Mutations in a minibinder against an actinomycete protein

The target is a pyridoxamine 5'-phosphate oxidase N-terminal domain-containing protein from Actinomycetes.

Target sequence: MSTTESTVSEVEAAVRGTLAAHKSMYLATSGGDGPWVGGVYFAEVDTFTLVLVLEDSGRTLAAVRENPVVALVVSTGSPAQPFLQARAVAEVVDGEWDARVRERLVAKVPEAAPFLAYPIRAVRLSVTSWRITDLPNGWLPGRELTPTA

Starting binder sequence: SNAEVNAKIIEGMEKVDEIAADAFTKLRAALKAKNLKEAKDLLDDYIDDSDDLLDDLRDDELADNPEFKSAVDAFERLFKGGRKYARMLIKKLQ

The predicted pose of the binder on its target:
Amino acid sequence: MSTTESTVSEVEAAVRGTLAAHKSMYLATSGGDGPWVGGVYFAEVDTFTLVLVLEDSGRTLAAVRENPVVALVVSTGSPAQPFLQARAVAEVVDGEWDARVRERLVAKVPEAAPFLAYPIRAVRLSVTSWRITDLPNGWLPGRELTPTA
Amino acid sequence: SNAEVNAKIIEGMEKVDEIAADAFTKLRAALKAKNLKEAKDLLDDYIDDSDDLLDDLRDDELADNPEFKSAVDAFERLFKGGRKYARMLIKKLQ
């Protein structure tokens, strides 16, 4: 439907714009000790694929290995600005994807480069759906965006 | 005070990030252009800038505060990581 396609295009543009405006996000995990949340640098590869690095011996990576289903928020912390919520599946990557993660992350967030000299693992997040909340534009409840099947 | 210490730590971390962002943005461009001379000069600048910041922080009135000292030690570890990573990138191109 023309109206539905236009609405999806508008929501996707807003999600992409919000991702591009942020260098960090809040990532929530639910390993064996229950929920945990922390700030991480990230870069988007496409609308539904985010990349980041996690300390090899850190609690966040340990939680991801126990339960790869994660949640995330991209926000300034103010409801006056658009913000994103999502669920994703996390995967520790190697080979070509390890190199791609490192290159993409430093291209977006060059201040993250020093972390790459330490024991870290490259991680890819596959976002299963986005919710974007934008109060000034009347998107309350937020608008949903899912990958095309 | 704890508030003063925290404010100084945050200011220090912002400077660490600014130094790294400037260095690695320029280094990436120099390496793409295969300008090894400039890449090595940029690494020298990063080393100089990071040493200068560490010296300033270690001369600060708060230098003996345990939390401030611990943060500055962490900043030094980040700078050492950045130097190692920059050297690796330059070597890869040689």

All structures and binding effects described here come from computation rather than measurement.

The first design mutates binder Gly81, which grazes target Pro114, Ala117 and Tyr118 from helix 3, to Gln. Following this mutation, the binder is predicted to bind far less tightly than the starting design, which remains the running best. No reliable complex emerges, suggesting that glutamine has no room here.

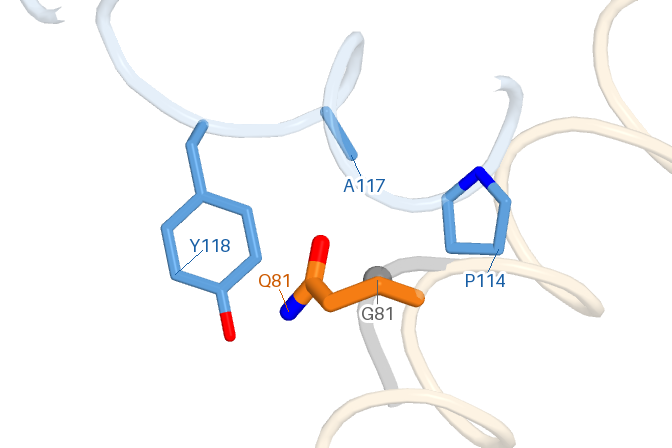
Gly81 to Gln beside target Pro114, Ala117 and Tyr118, with the old residue gray, the new orange and the target's blue. These views use one predicted model apiece and draw its polar contacts as dashes; the description keeps to bonds found in a majority of the models.

In binder helix 2, Tyr46, which brushes target Pro114, becomes Ile. This design stands far below the running best in predicted binding. Its placement is uncertain, and so slight a contact hardly explains the loss; the ring may support the binder's own fold.

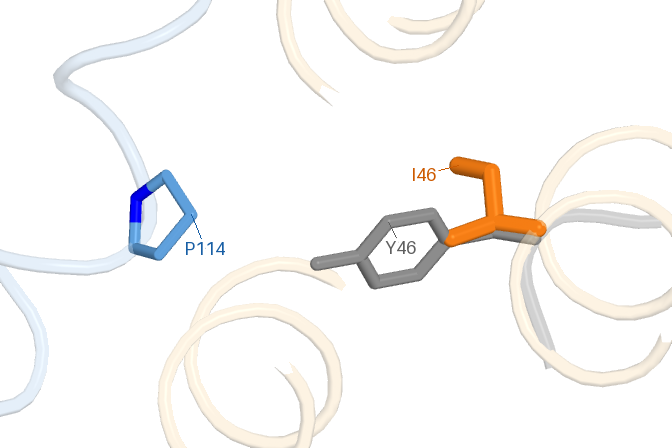
Tyr46 to Ile, overlaid on the earlier pose, with target Pro114.

Binder Arg77, in helix 3, makes a backbone hydrogen bond to target Tyr118 and is mutated to Trp. In terms of predicted binding, this makes the binder far superior, and it becomes the running best. Tryptophan keeps the bond and packs against target Phe115 and Tyr118, although binder Ala20 loses its contact with target Pro114. The broad indole probably helps by burying aromatic surface.

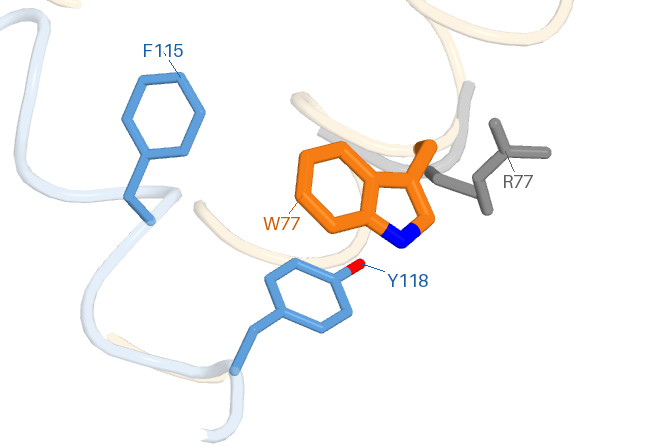
Arg77 to Trp, with target Phe115 and Tyr118.

Binder Glu67, in helix 3, has no lasting target contact and becomes Leu. Computed binding is about flat against the running best, and the mutation is not kept. Leucine also stays clear of the target, which probably explains the indifference.

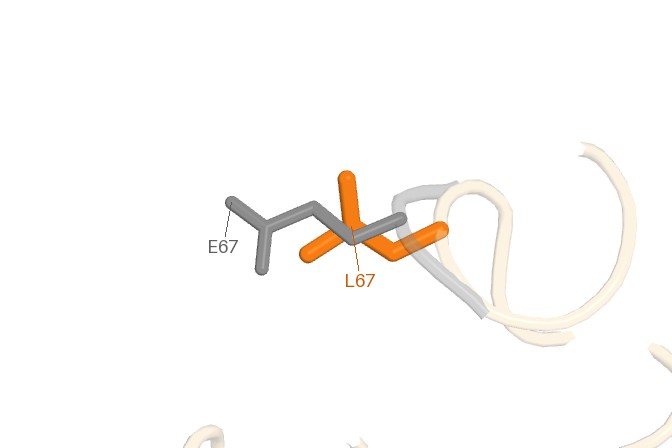
Glu67 to Leu, with no target residue close enough to show.

Binder Gly81, now making a backbone hydrogen bond to target Tyr118, is changed to Pro. Put simply, the binder is expected to stick far less tightly than the running best. It finds no convincing pose. Proline adds bulk, lacks an amide hydrogen and distorts helices, any of which could be responsible.

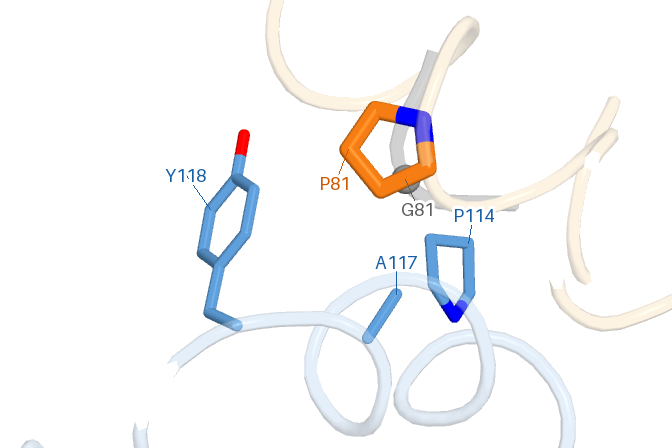
Gly81 to Pro, with target Pro114, Ala117 and Tyr118.

The next design pairs Asp17 to Ile, in binder helix 1, with Tyr85 to Leu, in helix 3. The aspartate lies against target Glu111, and the tyrosine against target Ala113 and Leu116. With both mutations in place, the modelled binder falls far short of the running best. It has no dependable pose, and the blame cannot be assigned to either mutation alone.

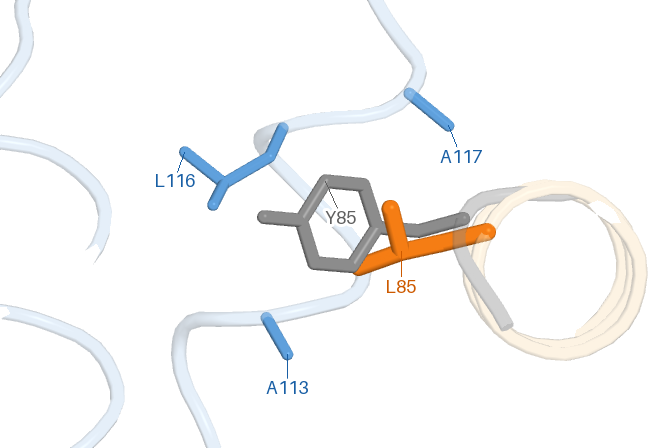
Tyr85 to Leu, with target Ala113, Leu116 and Ala117.

Binder Ala21, resting on target Glu111 from helix 1, becomes Thr. Following this mutation, the binder is predicted to bind less tightly than the running best. Threonine forms a hydrogen bond to Glu111, but this may not repay the cost of fitting a β-branched residue into a closely packed helix.

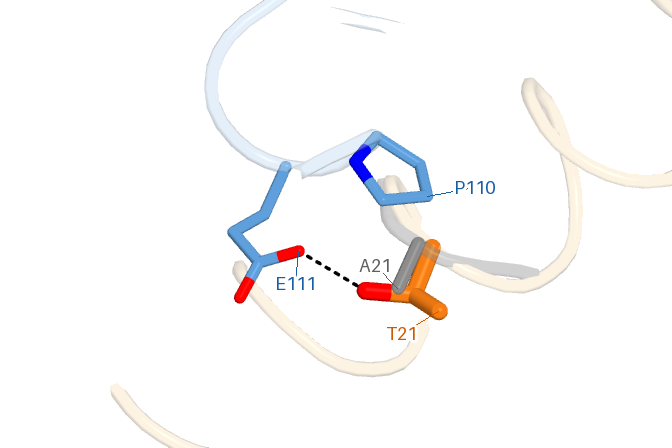
Ala21 to Thr, with target Pro110 and Glu111.

Binder Gly81, with its backbone bond to target Tyr118, is next mutated to Leu. Set against the running best, this design is computed to underperform by a wide margin. Again no trustworthy complex forms. Since polar, cyclic and hydrophobic replacements fare alike, lack of space is the likeliest shared cause.

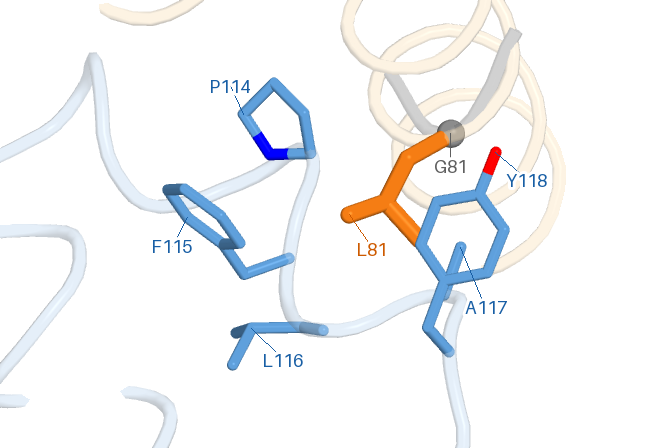
Gly81 to Leu, overlaid on the earlier pose, with target Pro114 through Tyr118.

Binder Phe24, in helix 1, covers target Pro110 and Ala113 and becomes Leu. For binding the target, the prediction is that this leaves the binder far inferior to the running best. Leucine only skims those residues and target Pro114, while binder Arg28 and Tyr85 gain contact with target Val106. These gains apparently cannot replace the ring's broad packing.

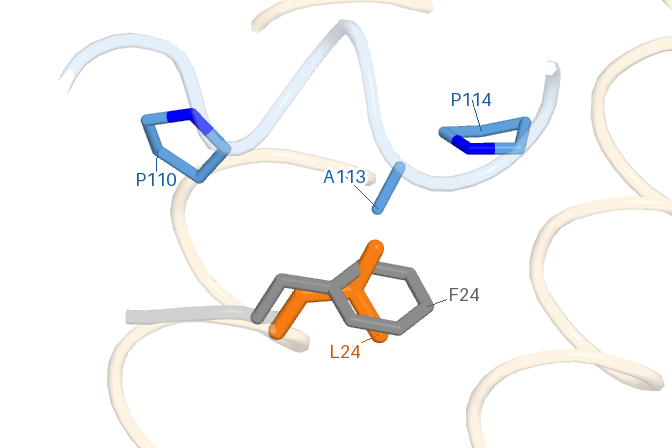
Phe24 to Leu, with target Pro110, Ala113 and Pro114.

Binder Tyr85, lying on target Ala113 and Leu116, is mutated to Phe. Predicted binding goes down relative to the running best. Phenylalanine meets the same residues, so the contacts do not explain why the hydroxyl matters.

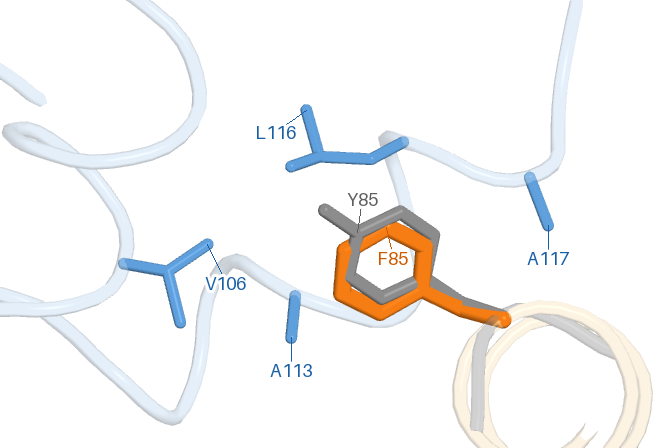
Tyr85 to Phe, with target Val106, Ala113, Leu116 and Ala117.

Binder Ala20, in helix 1, sits against target Glu111 and becomes Lys. In short, the binder is expected to hold the target far more weakly than the running best does. No pose is well supported, suggesting that crowding outweighs any attraction to the glutamate.

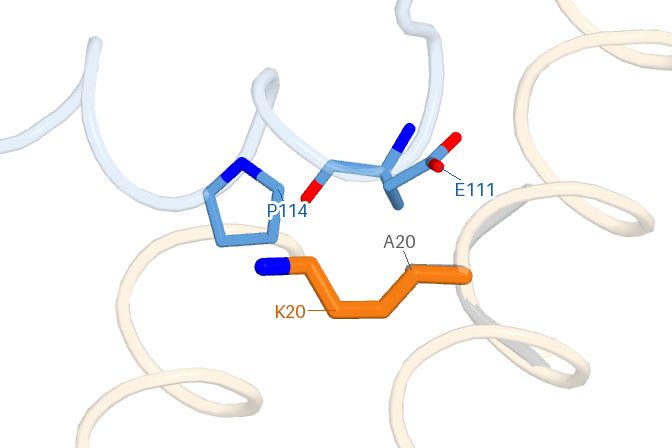
Ala20 to Lys, overlaid on the earlier pose, with target Glu111 and Pro114.

One turn away, binder Asp17, also against target Glu111, becomes Lys. With this mutation in place, the modelled design appears to outbind the running best, and it takes over that role. Lysine only lightly touches target Tyr41 and Glu111, so the gain may come from relieving repulsion between two carboxylates.

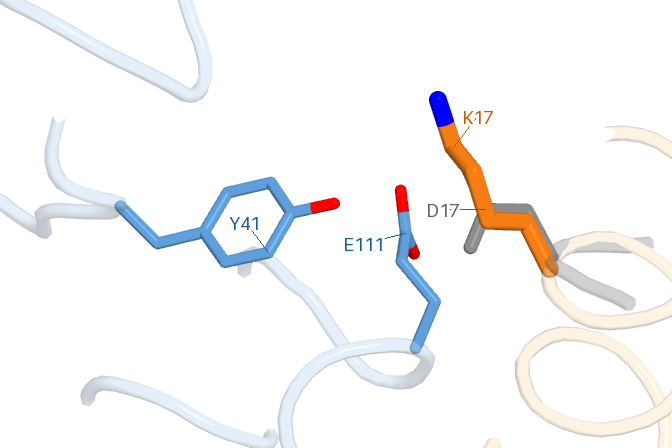
Asp17 to Lys, with target Tyr41 and Glu111.

Pro66 to Glu and Ala74 to Gln are made together in binder helix 3, where neither old residue steadily touches the target. Following these mutations, the binder is predicted to bind more tightly, and both are carried into the new running best. Neither new residue makes a lasting target contact. A more stable helix is one possible reason, but neither mutation can be credited separately.

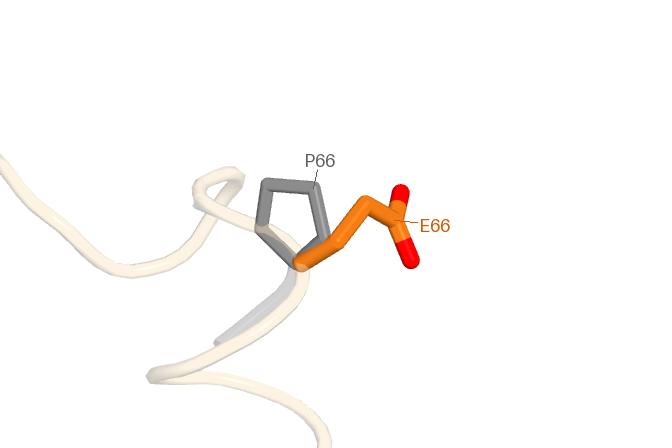
Pro66 to Glu, with no target residue close enough to show.

Another design combines Phe24 to Gly with Tyr85 to Phe. Binder Phe24 now covers target Pro110, Ala113 and Pro114, and binder Tyr85 meets target Ala113 and Leu116. The pair's predicted standing is far below the running best. No reliable pose remains. Losing the ring at position 24 plausibly contributes, though Tyr85 to Phe is also unfavorable alone.

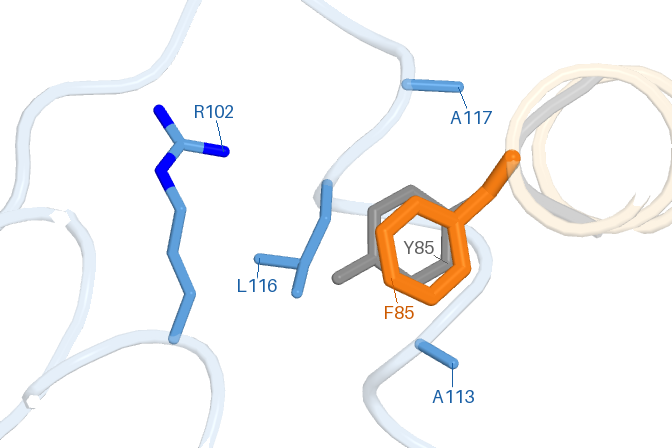
Tyr85 to Phe, overlaid on the earlier pose, with target Arg102, Ala113, Leu116 and Ala117.

Binder Trp77, packed against target Phe115 and Tyr118, becomes Met. In terms of computed binding, this makes the binder inferior to the running best. Methionine retains the packing and backbone hydrogen bond with Tyr118 but loses Phe115, supporting the idea that tryptophan helps by spanning both rings.

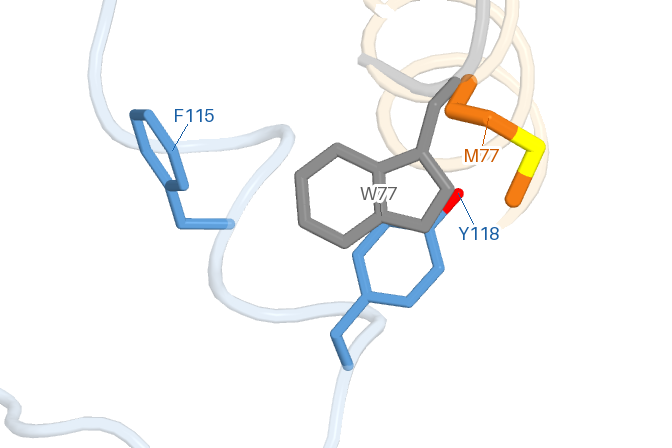
Trp77 to Met, with target Phe115 and Tyr118.

Binder Ala20, now touching target Glu111 and Pro114, is mutated to Met. Predicted binding drops sharply against the running best. The binder cannot be placed with confidence, as with lysine, which points to size rather than charge.

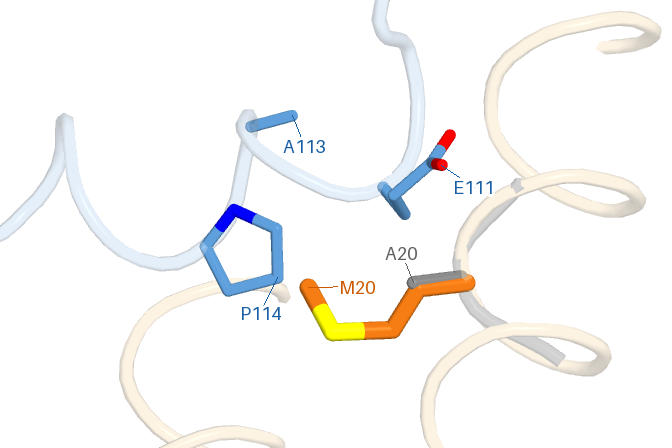
Ala20 to Met, overlaid on the earlier pose, with target Glu111, Ala113 and Pro114.

Binder Arg28, in helix 1, forms a salt bridge with target Glu103 and leans on target Ala107; it becomes Leu. Put simply, the binder is expected to stick about as well as before, and the running best is unchanged. Leucine meets target Val106 instead, while binder Phe24 loses target Pro114. The new hydrophobic contact may offset what is lost.

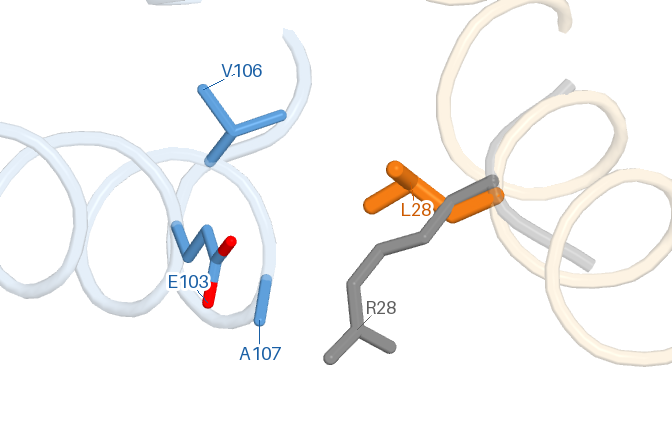
Arg28 to Leu, with target Glu103, Val106 and Ala107.

Binder Thr25, in helix 1, just reaches target Pro110 and becomes Asn. With this mutation in place, the modelled binder roughly matches the running best, so threonine stays. Asparagine sits more fully against Pro110 and binder Arg28 gains target Val106, but these contacts seem to add little.

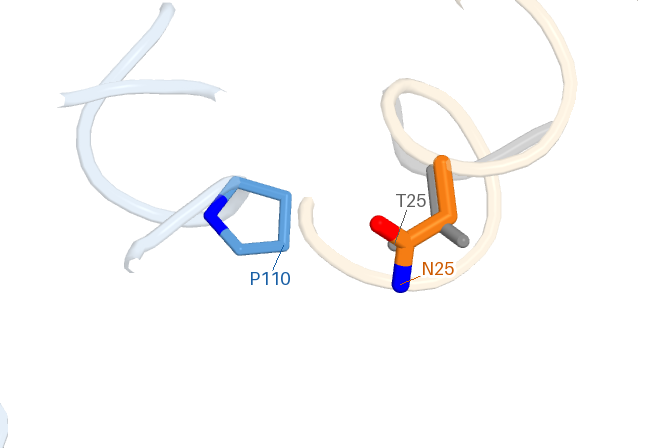
Thr25 to Asn, with target Pro110.

The best design overall carries Asp17 to Lys, Pro66 to Glu, Ala74 to Gln and Arg77 to Trp. It is predicted to bind far better than the starting design, through a confidently modelled interface.

Final binder sequence: SNAEVNAKIIEGMEKVKEIAADAFTKLRAALKAKNLKEAKDLLDDYIDDSDDLLDDLRDDELADNEEFKSAVDQFEWLFKGGRKYARMLIKKLQ

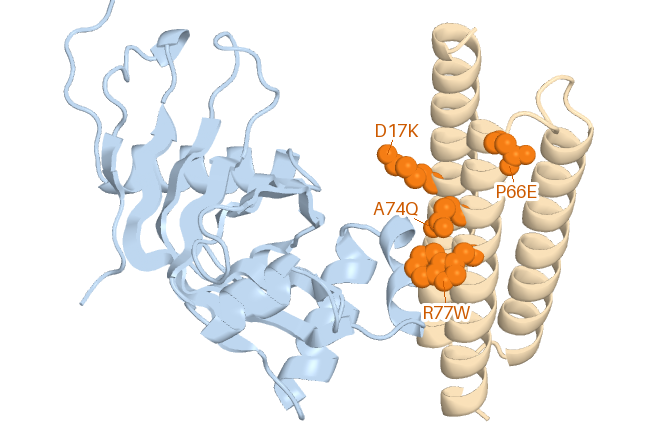
The final complex, with the target pale blue, the binder pale orange and side chains that differ from the start as orange spheres.

Against this largely helical site, the predictions favor large aromatic side chains around small, closely fitted residues. Binder Phe24 covers target Pro110, Ala113 and Pro114; binder Trp77 spans target Phe115 and Tyr118; and binder Tyr85, preferably with its hydroxyl, lies on target Ala113 and Leu116. Binder Leu78 and Lys84 add packing on target Phe115 and Ala117, respectively, though neither is varied.

The predictions also favor lysine over aspartate at binder position 17, near target Glu111, and the Glu66 and Gln74 pair away from the interface, while position 28 accepts arginine or leucine. They argue against trimming the binder's aromatic residues, including Tyr46, and against enlarging its Ala20, Ala21 or Gly81, even where a larger side chain offers a hydrogen bond or a complementary charge.